# An antibody Fv against a Faecalibacterium ABM domain-containing protein

Target, possibly a single domain of the protein: MEHYKGDFTMEHMMLLVTYRMLPGQRDAFLQEVAAAGILAKVQQEDGFERYDYYLSAADPDELLIVEEWDSEAQQQAHVNTDHMAQLRAIKEKHVASTAMQRIAKAD

Starting Fv: VH: EVQLVESGGGLVQPGGSLRLSCAASGFTFSESKMSWVRQAPGKGLEWVSLIRPDGDTFYADSVKGRFIISRDNSKNTLYLQMNSLRAEDTAVYYCARLGTGRGFDVWGQGTTVTVSS VL: DIQLTQSPSFLSASVGDRVTITCRASQGIGNLLAWYQQKPGKAPKLLIYGVDNLQSGVPSRFSGSGSGTEFKLTISSLQPEDFATYYCQQSYRTSSITFGQGTRLEIK

Here is the predicted structure of the unmutated complex.
Amino acid sequence: MEHYKGDFTMEHMMLLVTYRMLPGQRDAFLQEVAAAGILAKVQQEDGFERYDYYLSAADPDELLIVEEWDSEAQQQAHVNTDHMAQLRAIKEKHVASTAMQRIAKAD
Amino acid sequence: EVQLVESGGGLVQPGGSLRLSCAASGFTFSESKMSWVRQAPGKGLEWVSLIRPDGDTFYADSVKGRFIISRDNSKNTLYLQMNSLRAEDTAVYYCARLGTGRGFDVWGQGTTVTVSS
Amino acid sequence: DIQLTQSPSFLSASVGDRVTITCRASQGIGNLLAWYQQKPGKAPKLLIYGVDNLQSGVPSRFSGSGSGTEFKLTISSLQPEDFATYYCQQSYRTSSITFGQGTRLEIK
């Protein structure tokens, strides 16, 4: 009985991450990320569930990333990977700002 | 070393119920995505259900509302409760781990369920 | 649901041949495609995950390629132990996983 109350120690995590691009830089950013193979490396991480890029239809300088991770700990490990360091270097060339919102799981 | 062992298969009449178990060893079960995959005689593989480490569950349309996947992390055991069984549920049922990279990297040997009058 | 269609459904080949099996998805699945080998009476064995990553213990004559909606499994030089049924599998979301219908590879 009590085992089920504590069995699910992992807390699923969902993030919406918005990049504001430098003007006209969205396609160049996406091309560099693809060339570096970053998404494929993310897909091999422990706790990976979802990591998708979405292009704003209304604003060509806006990009949304939807992320899901099996836990906060695994998302924190993700941030510290070498391929995320590589992504940050690519972001410095093309991205003006980043906004991040954690989404609470509906019951 | 890493092992999955299914049990609980058998012969059951249409409309009946059966509960399958899968004993896991050699890995951290509580952090793993676990699944049931079935194979009807002479047919291909069909995904049945998956349970995430956080307890979320998902089902193929063919079994929704009839089958219930669950886990007991304290016993390293995965379950499949099968209700309202039909002849087309006749299959070998495999327990499988969905590994990093989203491949089923560990499989049991399967347990056979036969639904027949 | 995302449908996977394998071609061919049946293939006859000789030891030493190069073989390619194609898997086509009904919509984009990113790189979330795996390949399995299954012999009669046995559980499936993972060969390749993430399109082109060889599972540990799988011979290097197996390789995967593709992107988007079309993927291929290649065996560069068939060995006697490679005669089996092969399946592709997508897991674009863990909420809905599907397998291809299978390709049976037999000795000529």

The site runs from a target helix bearing Gln43 and Gln44, past Phe48, into a charged strand carrying Glu49, Arg50 and Asp52. Target loops add Met10, His12, Asp70 and Lys105. Binder residues are labelled heavy-chain or light-chain and numbered sequentially along each chain. All structures and binding effects here are computed predictions, not experimental findings.

## The charged strand and neighbouring helix

The first mutant has asparagine in place of both heavy-chain Lys33 and light-chain Thr94. Once these are in the sequence, predicted affinity is far lower, and the starting Fv remains the running best. The lysine forms salt bridges with target Glu49 and Asp70, and the threonine hydrogen-bonds to Glu49. The mutant cannot be placed reliably, but removing a positive charge between two carboxylates is a plausible cost.

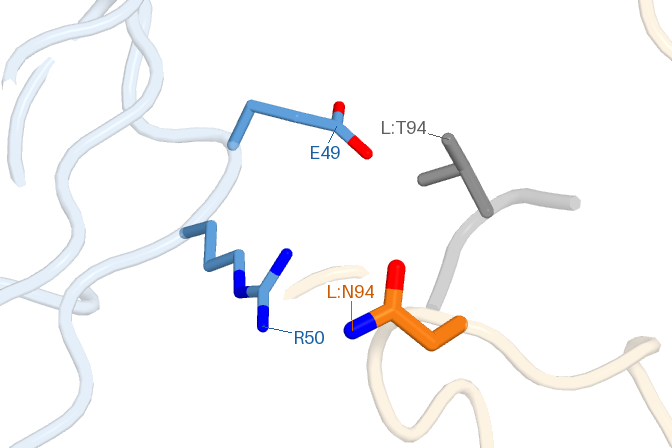
Asparagine (orange) in place of light-chain Thr94 (gray), overlaid on the earlier pose, with target Glu49 and Arg50 (blue). Here and below, any dashes link polar atoms that lie close in one sampled model; the discussion ignores those that don't recur across predictions.

Assuming the binder acquires histidine in place of heavy-chain Ser30 and leucine in place of light-chain Gly50, the complex is predicted to be more stable, and both are carried forward. The leucine lies against target Gln43 and Gln44, where glycine has no lasting contact, while the histidine, like serine, only grazes the target. Light-chain Asn31 gains a hydrogen bond to target Gln43, though light-chain Leu32 loses its packing. Covering the helix may explain the gain, but neither change is tested alone.

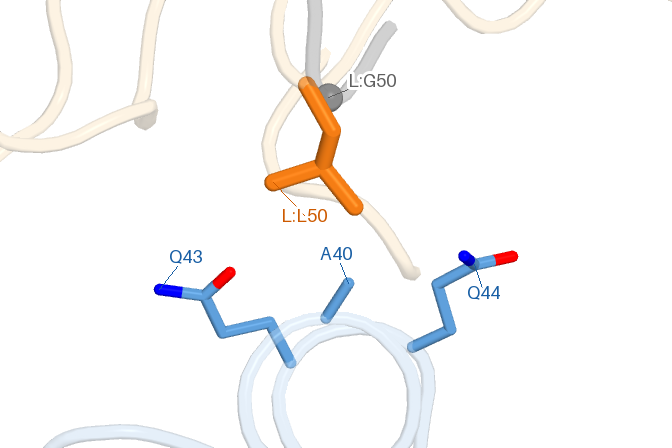
Leucine in place of light-chain Gly50, with target Ala40, Gln43 and Gln44.

## Around CDR-H2

The predicted consequence of glutamine in place of heavy-chain Pro53 and phenylalanine in place of light-chain Tyr92 is greatly weakened binding. Glutamine keeps proline's contacts with target Met10 and Asp70, even adding a hydrogen bond to the latter, while phenylalanine gives up a faint contact with target Asp52. Hydrogen bonds disappear elsewhere, from heavy-chain Lys33 to the target Phe48 backbone and from light-chain Asn31 to target Gln43, so the cost may be indirect.

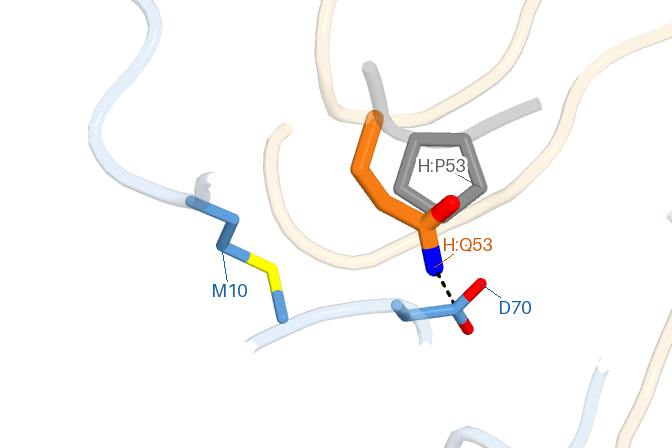
Glutamine in place of heavy-chain Pro53, with target Met10 and Asp70.

Once serine is in place of heavy-chain Arg52 and tyrosine in place of heavy-chain Arg102, computed affinity is far lower. In the running best, the first arginine pairs with target Glu49, and the second rests on target Phe48 and bonds to the Glu49 backbone. The mutant has no dependable orientation, perhaps because this acidic patch loses two cationic partners together.

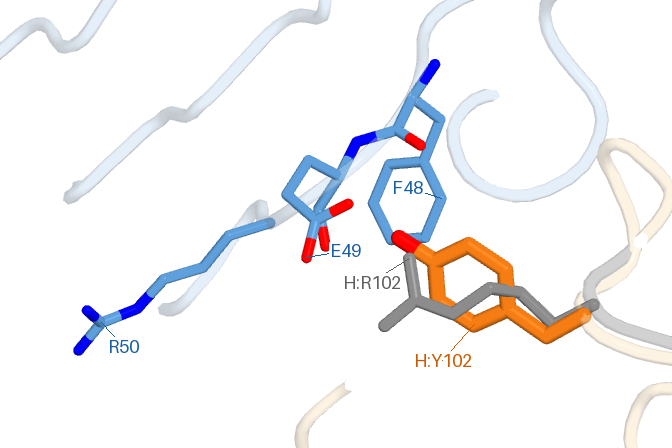
Tyrosine in place of heavy-chain Arg102, overlaid on the earlier pose, with target Phe48, Glu49 and Arg50.

Assuming lysine in place of heavy-chain Arg52 and alanine in place of heavy-chain Asp54, the modelled complex is less stable. Lysine keeps the salt bridge to target Glu49 and adds one to Asp70, but alanine loses the aspartate's contact with target His12. The Fv shifts and gives up packing against target Met10, so conserving the positive charge seems insufficient in this pair.

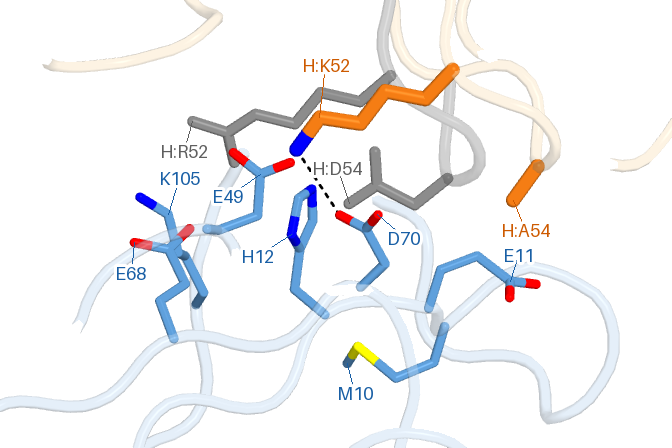
Lysine and alanine in place of heavy-chain Arg52 and Asp54, with target His12, Glu49, Asp70 and their neighbours.

## CDR-L1 and the surrounding loops

The expected consequence of asparagine in place of light-chain Gly30 is strengthened binding, and this mutant becomes the running best. Where glycine makes no persistent contact, asparagine hydrogen-bonds to target Gln43 through its backbone and to target Asp52 through its side chain, probably helping by linking helix and strand. Light-chain Asn31 loses its bond to target Gln43, but light-chain Leu32 settles against that residue again, and heavy-chain Asp54 regains a salt bridge with target Lys105.

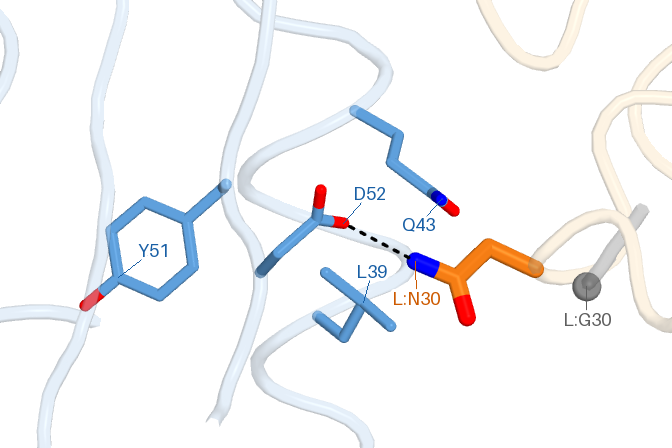
Asparagine in place of light-chain Gly30, with target Leu39, Gln43, Tyr51 and Asp52.

Once glutamine is in place of light-chain Asn30 and proline in place of light-chain Leu32, predicted affinity is much lower. Glutamine, one methylene longer, loses the asparagine's hydrogen bonds. Proline only brushes target Gln43, whereas leucine lies against both Gln43 and Phe48. New contacts elsewhere apparently cannot compensate.

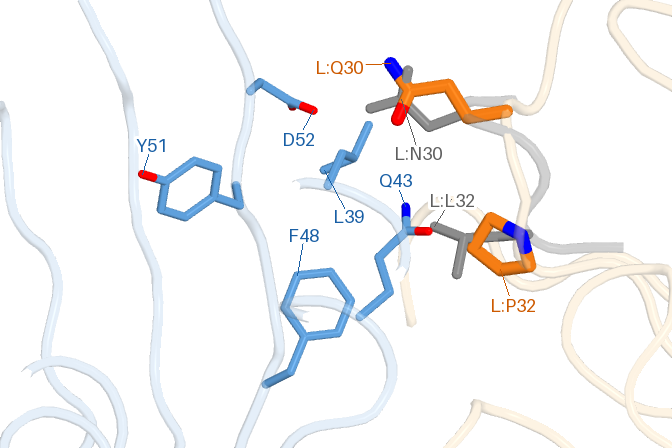
Glutamine and proline in place of light-chain Asn30 and Leu32, with target Gln43, Phe48 and Asp52.

Assuming the binder acquires tyrosine in place of heavy-chain Asp54 and methionine in place of light-chain Leu32, the computed complex is far less stable. The neutral ring meets target Glu11, Asp70 and Ser71, abandoning the His12 contact and the Lys105 salt bridge. Methionine holds target Phe48 but not Gln43, and heavy-chain packing against target Met10 and Gln44 also suffers. Either change could be responsible.

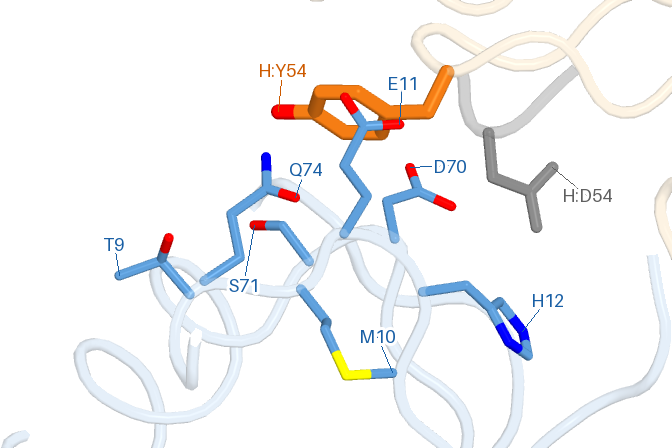
Tyrosine in place of heavy-chain Asp54, with target Glu11, His12, Asp70 and Ser71.

With methionine in place of light-chain Arg93 and alanine in place of light-chain Thr94, the predicted consequence is much weaker binding. The arginine lies against target Arg50, a like charge, but also pairs with target Asp52. Methionine removes the repulsion along with the salt bridge and most of the packing, and alanine lacks the hydroxyl that bonds to target Glu49. Those losses seem to outweigh any relief.

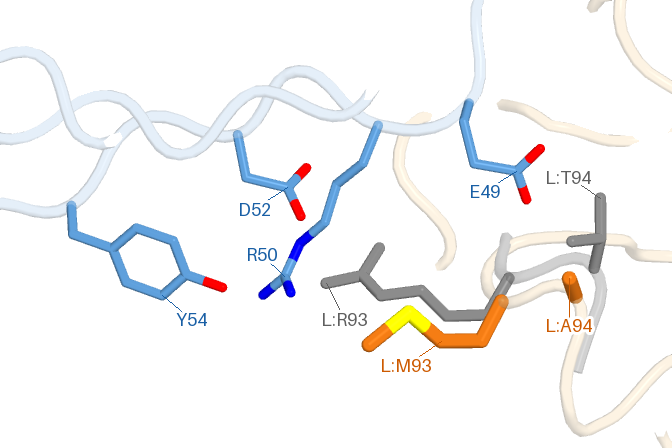
Methionine and alanine in place of light-chain Arg93 and Thr94, with target Glu49, Arg50, Asp52 and Tyr54.

## Beside target Met10 and Phe48

Once aspartate is in place of heavy-chain Glu31 and valine in place of light-chain Leu32, modelled affinity is far lower. Both changes conserve chemistry but shorten the side chain, which suggests a problem of reach. Aspartate only skims target Met10, where glutamate rests firmly, and valine loses target Phe48 and scarcely reaches Gln43.

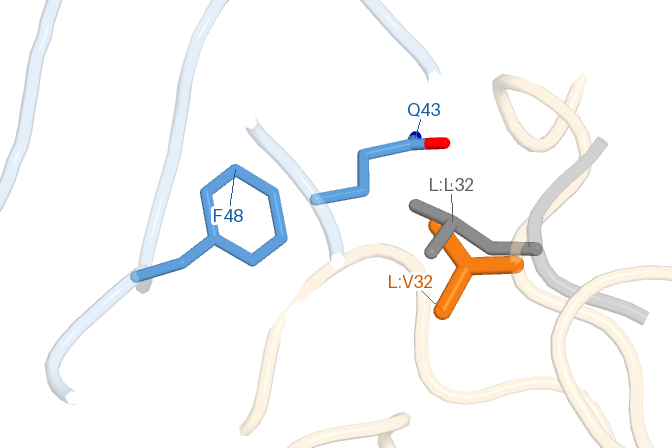
Valine in place of light-chain Leu32, with target Gln43 and Phe48.

Assuming tyrosine in place of heavy-chain His30, the complex is predicted to be about as stable as before, and histidine stays. In the running best, histidine now lies against target Phe8 and Met10. Tyrosine keeps only Met10, suggesting that the Phe8 contact matters little.

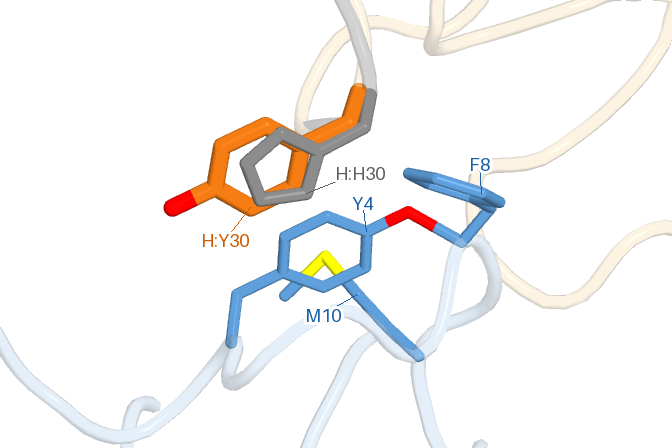
Tyrosine in place of heavy-chain His30, with target Tyr4, Phe8 and Met10.

The computed consequence of glutamine in place of heavy-chain Gly101 and isoleucine in place of light-chain Leu32 is weakened binding. Glutamine merely trades a glancing contact with target Gln43 for one with Gln44. Isoleucine keeps target Phe48 but loses Gln43, perhaps because it branches nearer the backbone. The light chain gains contacts along the strand, while the heavy chain loses some with target Gln44, Phe48 and Asp70.

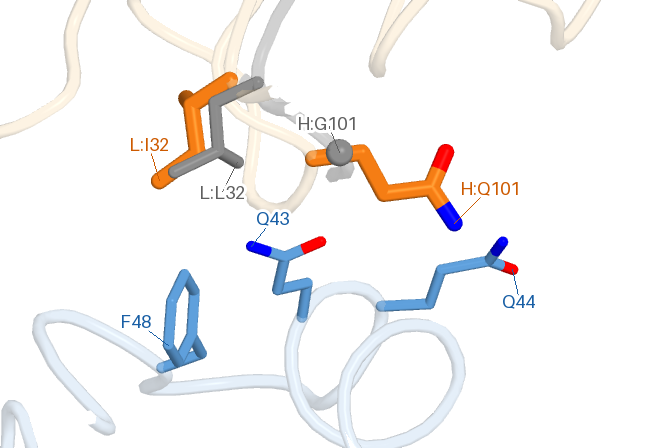
Isoleucine in place of light-chain Leu32 and glutamine in place of heavy-chain Gly101, with target Gln43, Gln44 and Phe48.

## Around target Asp52

Once aspartate is in place of light-chain Tyr92, expected affinity is far lower. Tyrosine only grazes target Asp52, and aspartate makes no stable contact, so direct contacts explain little. Repulsion between the carboxylates is a reasonable inference. Heavy-chain Arg52 and Arg102 also lose packing against target Glu49 and Phe48, respectively.

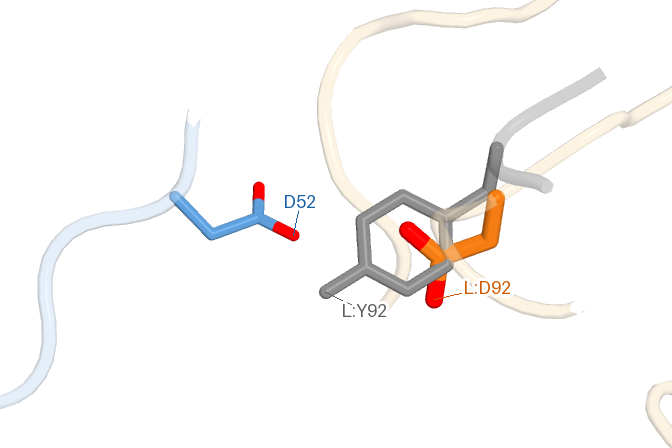
Aspartate in place of light-chain Tyr92, with target Asp52.

Assuming the binder acquires glutamine in place of heavy-chain Gly101 and tyrosine in place of light-chain Asn30, the modelled complex is much less stable. Glutamine gains a bond to the target Gln44 backbone. Tyrosine still bonds to target Asp52 and leans on Leu39 and Gln43, but loses the asparagine's backbone bond. These contacts hardly explain so large a drop, though heavy-chain losses at target Phe48, Glu49 and Asp70 may contribute.

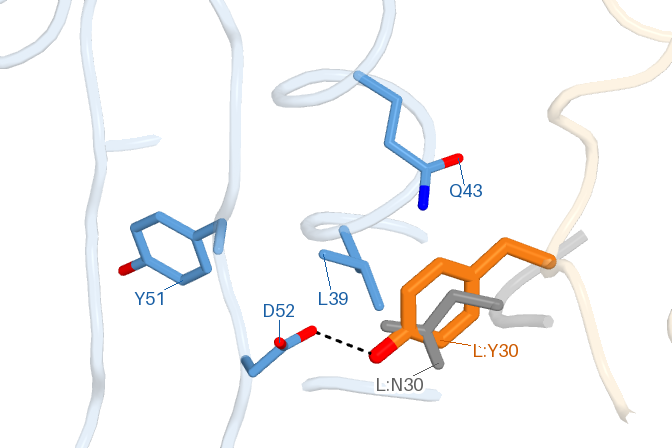
Tyrosine in place of light-chain Asn30, with target Leu39, Gln43, Tyr51 and Asp52.

With lysine in place of heavy-chain Gly99 and arginine in place of light-chain Tyr92, the predicted consequence is strengthened binding, and both join the running best. Arginine turns a marginal contact with target Asp52 into a salt bridge, a charge preference consistent with the aspartate mutant. The lysine, like glycine, finds no lasting partner, yet its loop changes contacts: heavy-chain Thr100 moves from target Gln44 to Phe48, and heavy-chain Arg102 releases target Phe48 and Glu49. Either change may therefore contribute.

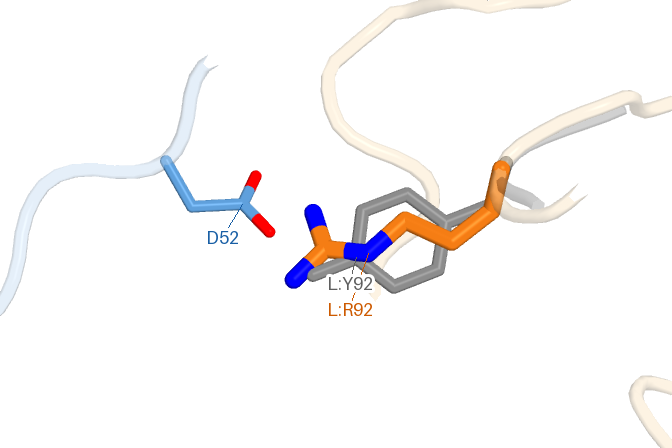
Arginine in place of light-chain Tyr92, with target Asp52.

## From the helix to target Glu49

Once proline is in place of light-chain Leu32, this time alone, predicted affinity is far lower. This position's contacts with target Gln43 and Phe48 vanish, the Fv shifts, and light-chain Asn30 loses its backbone bond to target Gln43. Proline probably both lacks the reach and distorts the loop. A new salt bridge from heavy-chain Lys99 to target Asp46 does not make up for it.

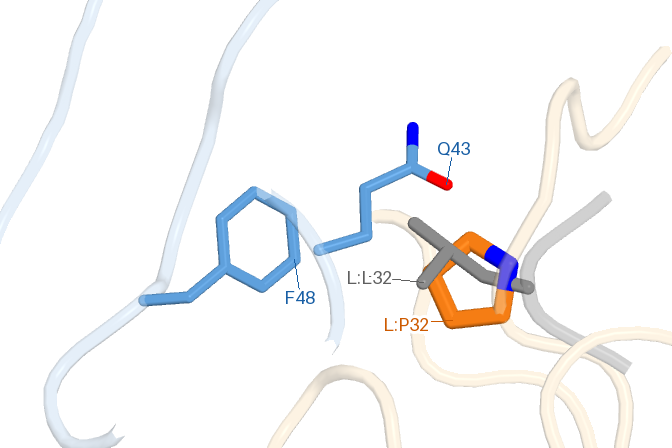
Proline in place of light-chain Leu32, with target Gln43 and Phe48.

Assuming leucine in place of heavy-chain Lys33 and glutamate in place of light-chain Leu50, the computed complex is far less stable, and neither change is kept. No trustworthy placement emerges. The first change removes the charge that pairs with target Glu49 and Asp70, and the second puts a carboxylate, probably costly to bury, where leucine covers target Ala40, Gln43 and Gln44.

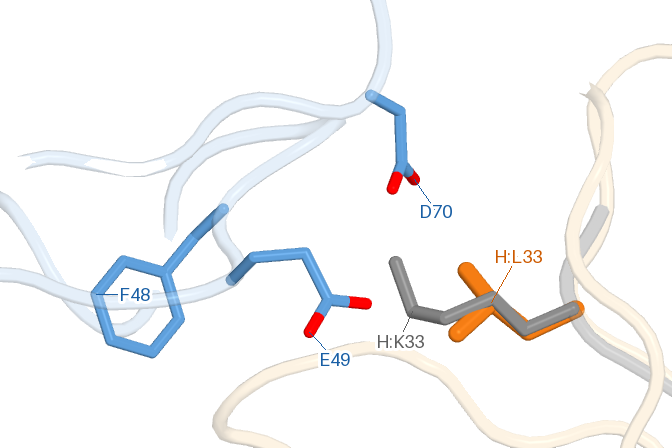
Leucine in place of heavy-chain Lys33, overlaid on the earlier pose, with target Phe48, Glu49 and Asp70.

## The whole interface

The best design overall carries heavy-chain His30 and Lys99 with light-chain Asn30, Leu50 and Arg92. Its interface is modelled confidently, and it is predicted to bind far better than the starting Fv.

Its sequence: VH: EVQLVESGGGLVQPGGSLRLSCAASGFTFHESKMSWVRQAPGKGLEWVSLIRPDGDTFYADSVKGRFIISRDNSKNTLYLQMNSLRAEDTAVYYCARLKTGRGFDVWGQGTTVTVSS VL: DIQLTQSPSFLSASVGDRVTITCRASQGINNLLAWYQQKPGKAPKLLIYLVDNLQSGVPSRFSGSGSGTEFKLTISSLQPEDFATYYCQQSRRTSSITFGQGTRLEIK

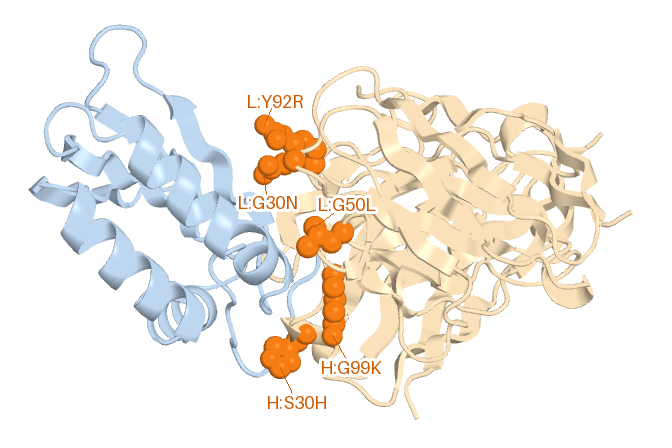
The final complex, with the target pale blue, the binder pale orange and the changed side chains as orange spheres.

The predictions favor positive charges facing the target's acids: heavy-chain Lys33 and Arg52 at the cluster of target Glu49, Glu68 and Asp70, and light-chain Arg92 and Arg93 at target Asp52. Heavy-chain Asp54 and Asp56 answer target Lys105 in turn. Compact polar side chains supply hydrogen bonds, with light-chain Asn30 spanning target Gln43 and Asp52, and light-chain Thr94 and heavy-chain Thr100 meeting target Glu49.

For packing, they favor leucines at light-chain positions 32 and 50, over the target helix and Phe48, and heavy-chain Glu31 and Pro53 against target Met10. Heavy-chain position 30 accepts histidine or tyrosine. The clearest things to avoid are aspartate at light-chain position 92 and proline at light-chain position 32. On the weaker evidence of paired changes, the predictions also disfavor neutralizing the salt-bridging residues, enlarging light-chain Asn30, or exchanging light-chain Leu32 even for a similar hydrophobic side chain.